The target is S-adenosylmethionine decarboxylase proenzyme from the TACK group.

Target sequence: MRELGRHLILEFFECDPRVLNDMKLLENMLLKAAEKAEVKVVGKAFHKFAPQGVTGIIIVAESHFSIHTWPEYGYAAIDIFTCGNTAKPEKAYEEIEKVLKPKRVSMTEMKRGIIEVAEEIKVVRRA

Starting nanobody (VHH): QLQLQESGPGLVKPSETLSLTCTVSGGSIGFSVVRLGWIRQPPGKGLEWIGHINARGDANYNPSLENRVTISVDTSKNQFSLKLSSVTAADTAVYYCARSSNYRRDRVEPPFDYRGQGTLVTVSS

Backbone model:
């Protein structure tokens, strides 16, 4: 086994501040992104700050999607973390880009849980 | 670790089509933010940008070459390709495939952050 998960670390620049401050829109966006990525949503939490800004997370089976927005800078920090072989994080990215329409994006892809094992270890997790 | 490897014929006859494939390992090419491109360096000259594409097929080509260039992507093989038609001796160069994970919507030229080792293609009868 090479890695347990894939973690996309996204910097979205020059987004519309009104979109970045719309908590319900961002919640619906992340839920649809999870659907497109074919991952199961098991929880969510969203918070809108005064005077502006949203932090949100969707817990997906053994992973998460998250967003933090700074409307005053037109900036969003986004995490797409998926585990297993069936997730389609590319589809989640496409949905998020479609909604936020950033003029500039930076993406880092990290492989997480690269574990060197001397013998096979089997642990089955249930949600 | 992300790696890019060019492959294809090193010798192409004039008027024929130059065809190269880039195989990407250690990273995905299926994100539309990822730009997959080709650059070349003719002997004794600087680097020349050829073009780039993303997984959705959004392509941008150097205007000086756009009538002869096609870049294609095959995400199932984690590969992308270059075809340059009607080649002449002026197309002799070291060809590099390249990748960027940054893009700007108001600009055409991406800052490539990974590059292959390059492959020499000679156009000669």
């Amino acid at each position: 086994m090479r890695e347990l998960g894939r973690h996309l670390i996204l910097e979205f620049f020059e987004c519309d501040p009104r979109v970045l401050n719309d908590m319900k829109l961002l919640e619906n966006m992340l839920l649809k992104a999870a659907e497109k990525a074919e991952v199961k949503v098991v929880g969510k939490a969203f918070h809108k700050f005064a005077p502006q800004g949203v932090t949100g997370i969707i817990i997906v089976a053994e992973s998460h999607f998250s967003i933090h927005t700074w409307p005053e800078y037109g900036y969003a920090a986004i995490d797409i973390f998926t585990c297993g072989n069936t997730a389609k994080p590319e589809k989640a990215y496409e949905e998020i880009e479609k909604v936020l329409k950033p003029k500039r994006v930076s993406m880092t892809e990290m492989k997480r849980g690269i574990i060197e094992v001397a013998e096979e270890i089997k642990v089955v997790r249930r949600a | 670790q992300l790696q890019l490897q060019e492959s294809g014929p090193g010798l192409v006859k004039p008027s024929e089509t130059l065809s190269l494939t880039c195989t990407v390992s250690g990273g995905s090419i299926g994100f539309s933010v990822v730009r997959l491109g080709w650059i070349r360096q003719p002997p004794g000259k600087g680097l020349e940008w050829i073009g780039h594409i993303n997984a959705r097929g959004d392509a941008n080509y150097n205007p000086s070459l756009e009538n002869r260039v096609t870049i294609s992507v095959d995400t199932s093989k984690n590969q992308f390709s270059l075809k340059l038609s009607s080649v002449t001796a002026a197309d002799t160069a070291v060809y590099y495939c390249a990748r960027s994970s940054n893009y700007r919507r108001d600009r055409v030229e991406p800052p490539f952050d990974y590059r292959g080792q390059g492959t020499l293609v000679t156009v000669s009868s």

All structures and binding outcomes here are computed predictions, with no experimental measurements behind them.

## Step 1: Ser28→Tyr

The predicted consequence of Ser28→Tyr in the binder's CDR1 (sequential numbering, not an antibody scheme) is stronger binding. The serine hydrogen-bonds to target Glu90, whereas the tyrosine rests against that residue, and the backbone hydrogen bond to target Glu109 stays. The ring may help by covering more surface. This variant becomes the template, the best design so far, on which further mutations are made.

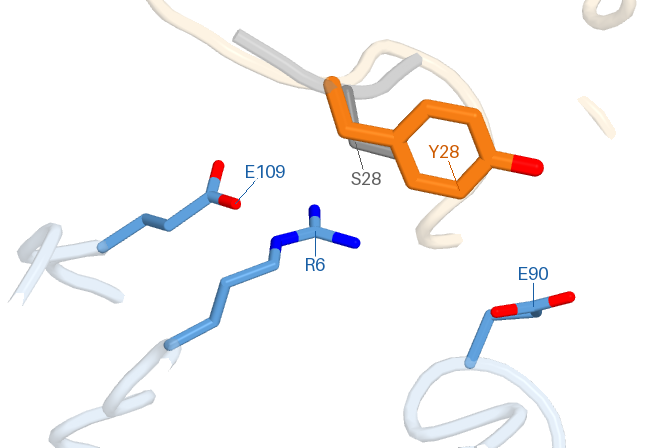
Ser28→Tyr near target Arg6, Glu90 and Glu109, with the old side chain gray, the new one orange and target residues blue. Each close-up shows one of several predicted models, with close polar atoms joined by dashes; the discussion ignores those that don't recur across predictions.

## Step 2: Tyr28→Glu and Ser101→Ala

Tyr28→Glu with Ser101→Ala in CDR3 brings a computed loss in complex formation. Glu28 touches target Arg6 but gives up Glu90 and Glu109, acids that may repel it. Ala101 keeps the backbone pairing with target Met107 but loses serine's additional hydrogen bond. Binder Arg56 and Arg104 also lose salt bridges to target Glu94 and Glu14, respectively. Neither mutation can be blamed alone, and both are dropped.

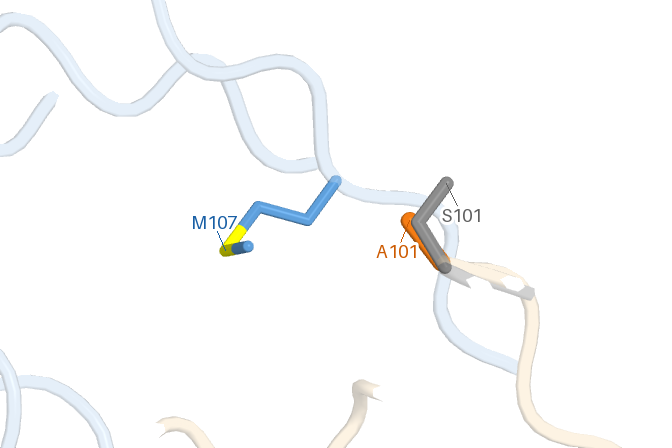
Ser101→Ala beside target Met107.

## Step 3: Asn102→Ser

Asn102→Ser in CDR3 is predicted to make the binder more potent at binding its target. Asparagine both touches and hydrogen-bonds to target Ser106, while serine only touches it. Losing a bond does not explain a gain, though a smaller side chain may sit more easily against this target strand. Ser102 joins the template.

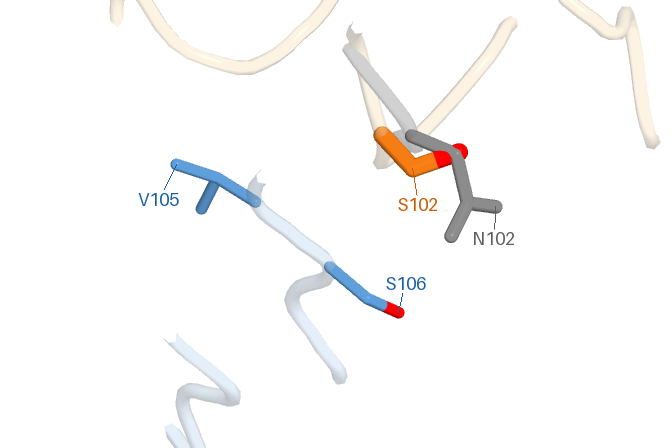
Asn102→Ser beside target Val105 and Ser106.

## Step 4: Ser32→Lys and Ser102→Trp

In the model, Ser32→Lys in CDR1 with Ser102→Trp likely disfavors complex formation. Ser32's hydrogen bond to target Glu94 gives way to a lysine lying along the target helix at Tyr93, Glu94 and Glu97. It forms a salt bridge with Glu97, but binder Arg56 loses its own, so one ion pair merely replaces another. Trp102 still touches target Ser106 and finds no new partner for its bulk. Either mutation could be responsible, and the template stays.

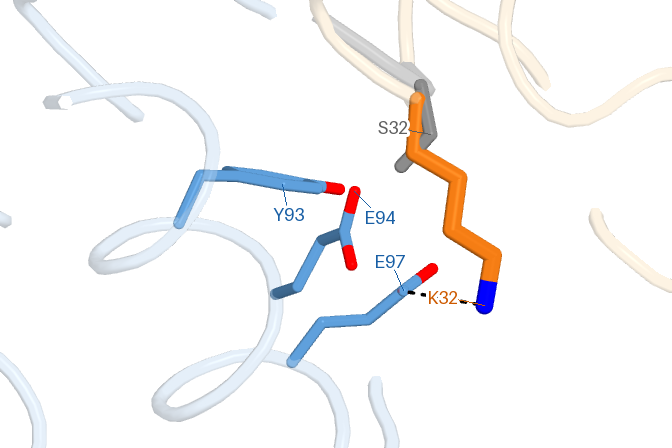
Ser32→Lys with target Tyr93, Glu94 and Glu97.

## Step 5: Val34→Thr

After Val34→Thr in CDR1, the modelled interface is plausibly less stable. Both side chains only graze target Met107, but binder Tyr28 loses its backbone hydrogen bond to target Glu109. Threonine has valine's shape with a hydroxyl in place of a methyl, so the added polarity may unsettle the loop. Val34 stays.

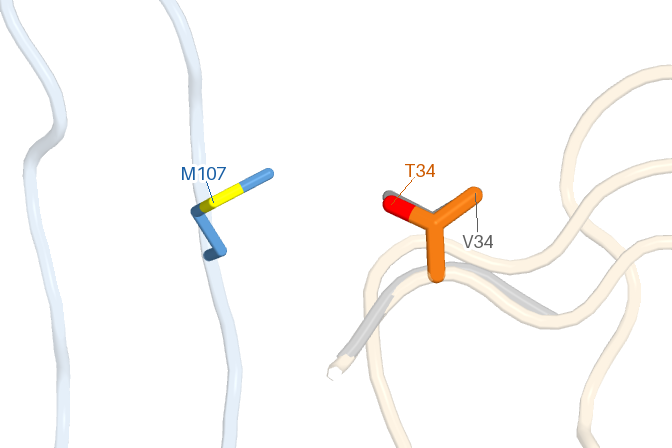
Val34→Thr near target Met107.

## Step 6: Phe31→Trp

Under Phe31→Trp in CDR1, predicted affinity hardly moves. Phenylalanine nestles among target Leu8, Pro89, Glu90 and Met107. Tryptophan keeps those neighbors, reaches target Arg6 and hydrogen-bonds to Glu109. However, binder Tyr28 loses its backbone bond to that same glutamate, which may offset the new contacts. The template keeps Phe31.

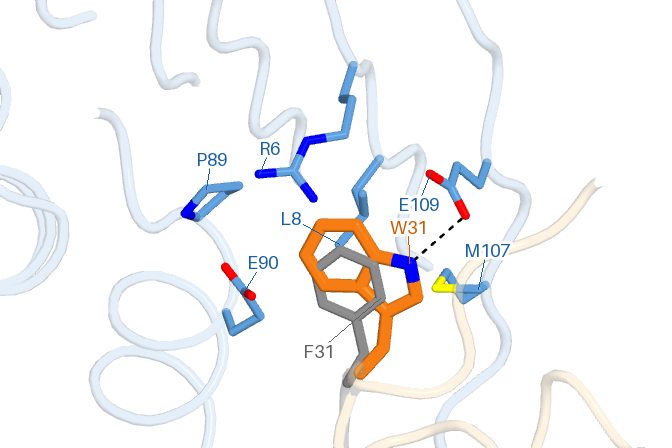
Phe31→Trp among target Arg6, Leu8, Pro89, Glu90, Met107 and Glu109.

## Step 7: Ser101→Tyr

The computed result of Ser101→Tyr is weaker binding. Tyrosine preserves the backbone pairing with target Met107, leans on Met107 and Glu109, and hydrogen-bonds to the latter. Serine's extra bond to the Met107 backbone disappears. The added contacts do not explain the decline; perhaps a large ring is hard to accommodate where two backbones meet. The mutation is dropped.

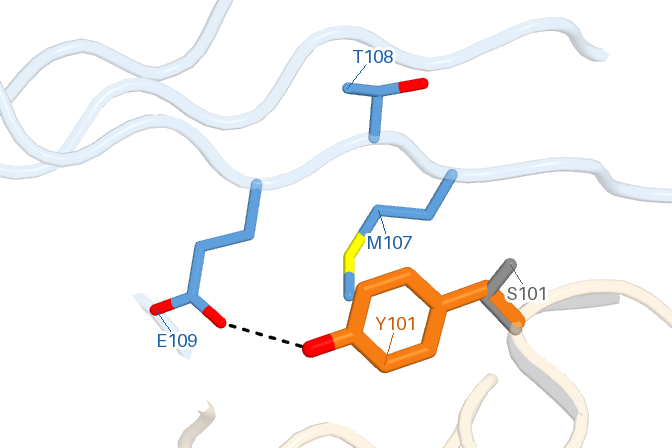
Ser101→Tyr beside target Met107, Thr108 and Glu109.

## Step 8: Tyr28→Ser

Tyr28→Ser makes little difference to predicted complex formation. The ring's contact with target Glu90 goes, but serine hydrogen-bonds to target Arg6 and Glu109 and keeps the backbone bond. These differ from its side-chain contact in the starting design, which may be why undoing step 1 costs so little here. The template retains Tyr28.

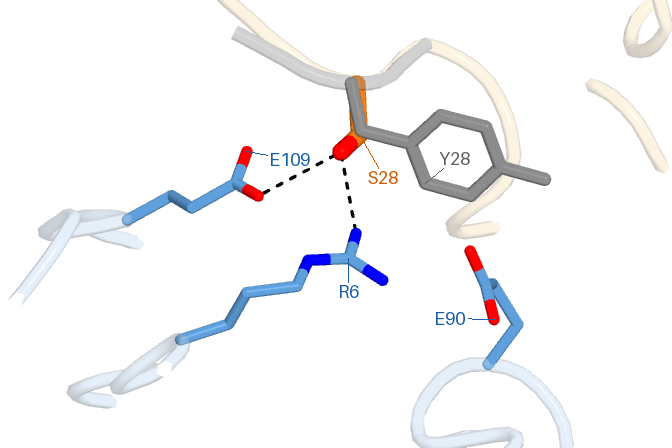
Tyr28→Ser with target Arg6, Glu90 and Glu109.

## Step 9: Tyr28→Ser and Tyr103→Leu

Tyr28→Ser with Tyr103→Leu in CDR3 leaves the nanobody a less potent binder in the prediction. Ser28 behaves as in step 8, where it is about neutral, so suspicion falls on Leu103. Leucine keeps the backbone pairing with target Val105 but loses tyrosine's snug contact with that valine and its hydrogen bond to target Glu97. Binder Ser102 also loses contact with target Ser106. A new salt bridge from binder Arg105 to Glu97 apparently cannot compensate, and the template is unchanged.

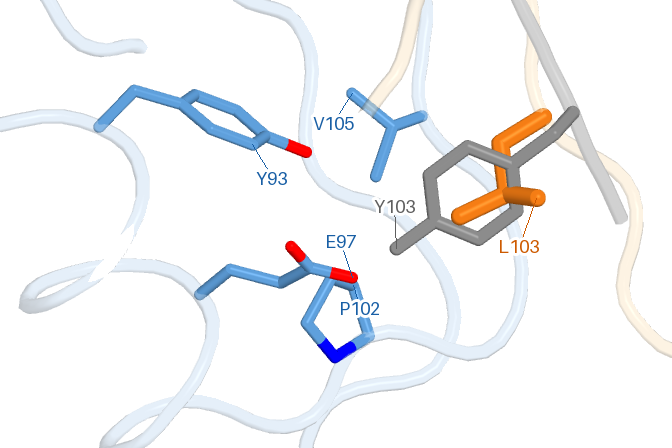
Tyr103→Leu with target Tyr93, Glu97, Pro102 and Val105.

## Step 10: Gly30→His and Val33→Lys

Gly30→His with Val33→Lys, both in CDR1, is predicted to disfavor complex formation strongly. In the template, Gly30 just brushes target Glu90, while Val33 sits against target Tyr93, Val105 and Met107. The variant cannot be placed reliably on the target, so there are no new contacts to read. Burying a lysine in that hydrophobic patch would probably be costly, and replacing glycine could also strain the loop. Neither mutation is kept.

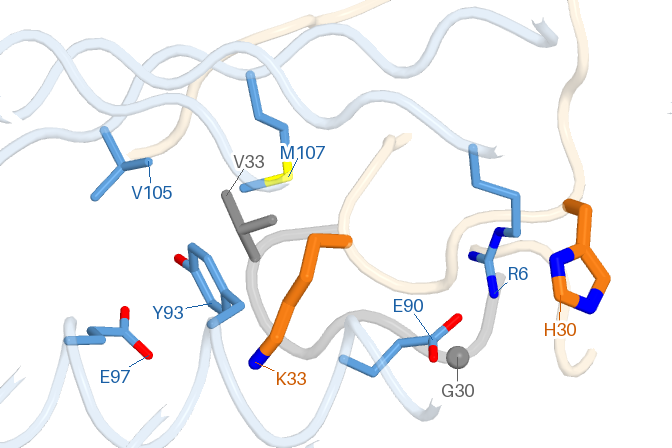
Gly30→His and Val33→Lys with target Arg6, Glu90, Tyr93, Glu97, Val105 and Met107.

## Step 11: Arg104→Glu

With Arg104→Glu in the binder's CDR3, the computed interface is plausibly about as stable as before. The binder's arginine forms a salt bridge with target Glu14 but lies against the target's own Arg104. Glutamate keeps that contact and relieves the positive pairing, only to sit near the negative Glu14. One repulsion seems to replace another, and binder Tyr28 also loses its backbone bond to target Glu109. The template stays.

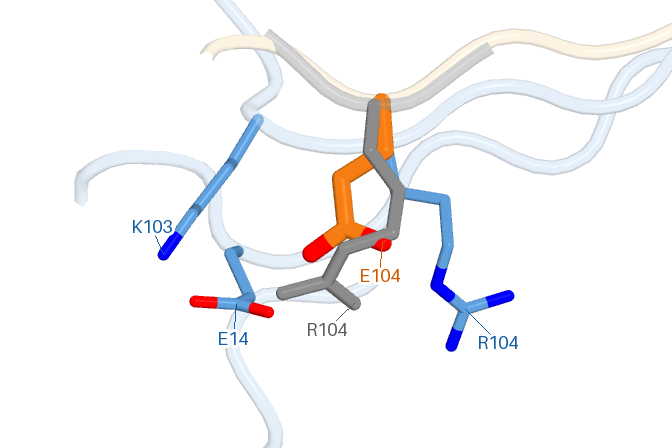
Binder Arg104→Glu near target Glu14, Lys103 and Arg104.

## Step 12: Phe31→Tyr and Arg104→Asp

Under Phe31→Tyr and Arg104→Asp, expected affinity moves upward. Tyr31 retains phenylalanine's neighbors and adds a hydrogen bond to target Glu109. Unlike tryptophan, it does so without costing binder Tyr28 its backbone bond. Asp104 gives up the salt bridge to target Glu14 and still rests against target Arg104, and being shorter than glutamate, it seems to avoid Glu14's charge. Neither mutation is tested alone, so the credit goes to the pair, and both enter the template.

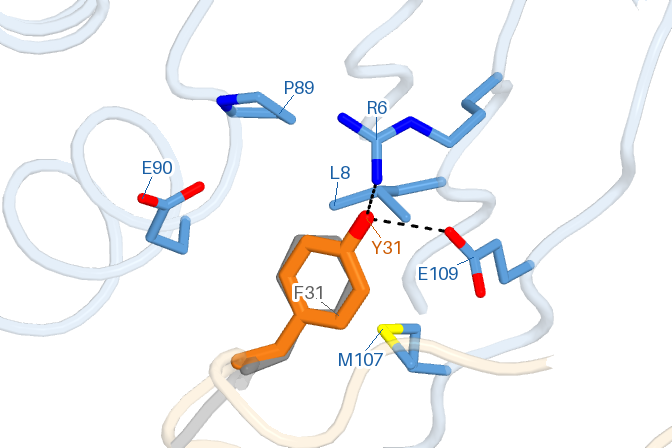
Phe31→Tyr among target Arg6, Leu8, Pro89, Glu90, Met107 and Glu109.

## Step 13: Tyr103→Ile and Asp113→Gln

The predicted effect of Tyr103→Ile with Asp113→Gln, both in CDR3, is weakened binding. Like leucine, isoleucine holds the backbone pairing with target Val105 but loses the side-chain contact there and the hydrogen bond to target Glu97. Binder Ser101 also loses its extra bond to the target Met107 backbone. Position 113 has no lasting target contact either way, making the missing tyrosine the likelier cause, though this is not isolated. Both are dropped.

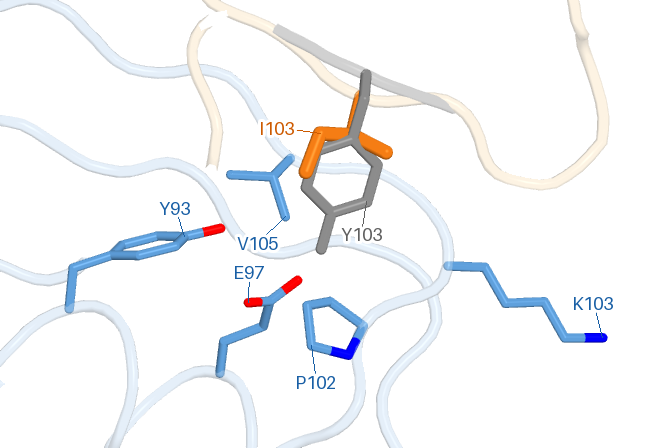
Tyr103→Ile with target Tyr93, Glu97, Pro102, Lys103 and Val105.

## Step 14: Asp104→Gln

For Asp104→Gln, the modelled outcome is a loss in complex formation. Both residues lie against target Arg104, so the contacts alone do not explain it. A negative charge near that arginine may help even without a salt bridge, provided it stays clear of target Glu14, as the glutamate of step 11 does not. Asp104 stays.

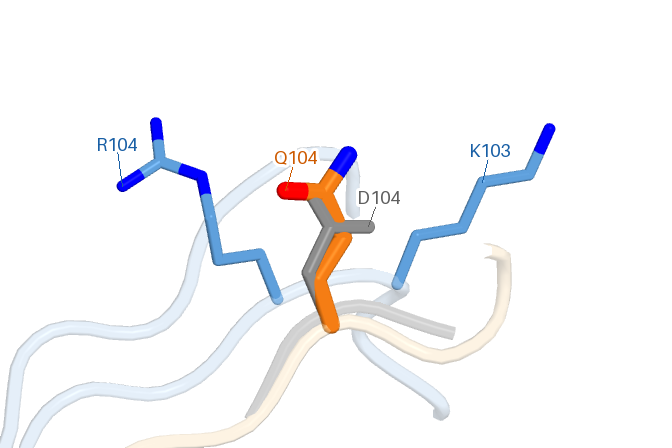
Binder Asp104→Gln beside target Lys103 and Arg104.

## Step 15: Ser102→Tyr

Ser102→Tyr is expected to render the binder less potent at binding. Serine sits closely against target Ser106, whereas tyrosine loses that contact and only skims target Arg104 and Val105. Together with step 3, this single mutation suggests that the position suits a small side chain, which also fits the tryptophan result in step 4. The template keeps Ser102.

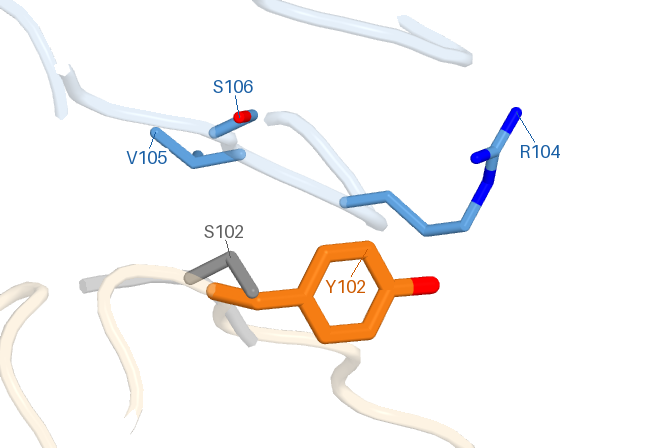
Ser102→Tyr beside target Arg104, Val105 and Ser106.

## Step 16: Val33→Leu and Ser102→Thr

Val33→Leu with Ser102→Thr likely works against complex formation, according to the prediction. Leu33 keeps target Tyr93 and Met107 but loses Val105, and Thr102 makes only glancing contact with the target strand. Hydrogen bonds from binder Ser101 to the Met107 backbone and from binder Tyr103 to target Glu97 also go, although binder Asp106 gains a salt bridge to target Lys103. Each mutation adds just one carbon, but together they may shift a close fit. Neither is carried forward.

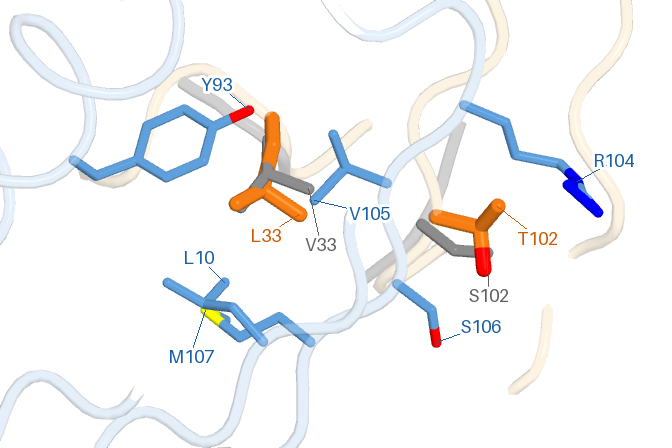
Val33→Leu and Ser102→Thr with target Leu10, Tyr93, Arg104, Val105, Ser106 and Met107.

## Step 17: Ser101→Asn and Asp113→Glu

After Ser101→Asn and Asp113→Glu, the predicted interface is plausibly more stable. Asn101 still touches target Met107 and pairs with its backbone, but lacks serine's additional hydrogen bond, so that bond appears dispensable. Neither acid at binder position 113 makes lasting contact with the target. The contacts do not explain the gain or show which mutation provides it. Both join the template.

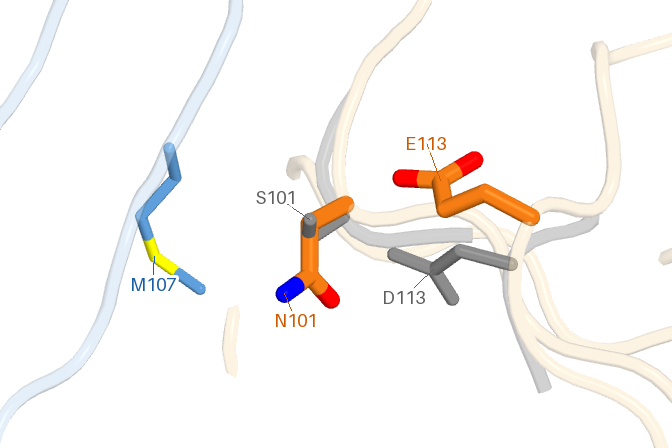
Ser101→Asn and Asp113→Glu, shown with target Met107.

## The resulting design and what the target wants

The step 17 variant is the best overall, with much better predicted binding than the start and a confidently modelled interface. It carries Ser28→Tyr, Phe31→Tyr, Ser101→Asn, Asn102→Ser, Arg104→Asp and Asp113→Glu.

Final sequence: QLQLQESGPGLVKPSETLSLTCTVSGGYIGYSVVRLGWIRQPPGKGLEWIGHINARGDANYNPSLENRVTISVDTSKNQFSLKLSSVTAADTAVYYCARSNSYDRDRVEPPFEYRGQGTLVTVSS

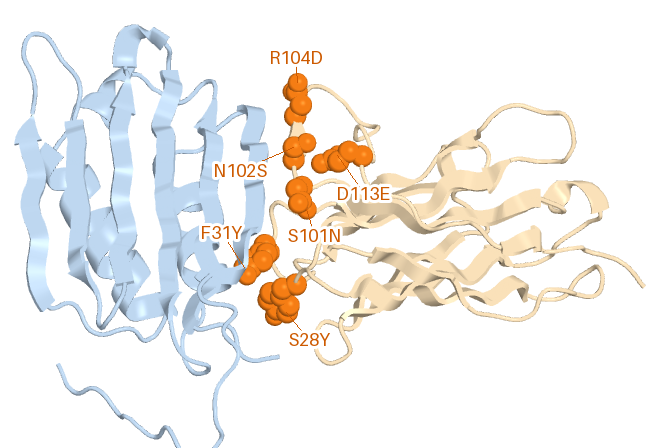
The whole final complex, with the target pale blue, the binder pale orange and side chains that differ from the start as orange spheres.

The predictions favor a CDR3 that runs along the target strand, with the backbones of binder residues 101, 103 and 105 bonded to target Met107, Val105 and Lys103. Along this stretch they prefer a compact polar residue at 101 (asparagine or serine), serine at 102, and a short acid at 104 facing target Arg104. Tyrosine suits 103, where it spans target Val105 and the helix residue Glu97, which also forms a salt bridge with binder Arg56 in CDR2.

In CDR1, they favor an aromatic ring at 31 against target Leu8, Pro89, Glu90 and Met107, with the best design's tyrosine also bonding to Glu109. Valine fits at 33, on the target's Tyr93, Val105 and Met107 patch, and is preferred to threonine at 34. Position 28 accepts tyrosine or serine, with tyrosine ahead in the starting background.

They argue against large rings at binder positions 101 and 102 and, on evidence from paired mutations, against aliphatic residues at 103, glutamate at 28 and especially His30 combined with Lys33. Extra contacts do not reliably improve predicted binding, particularly when they take a target partner from another binder residue.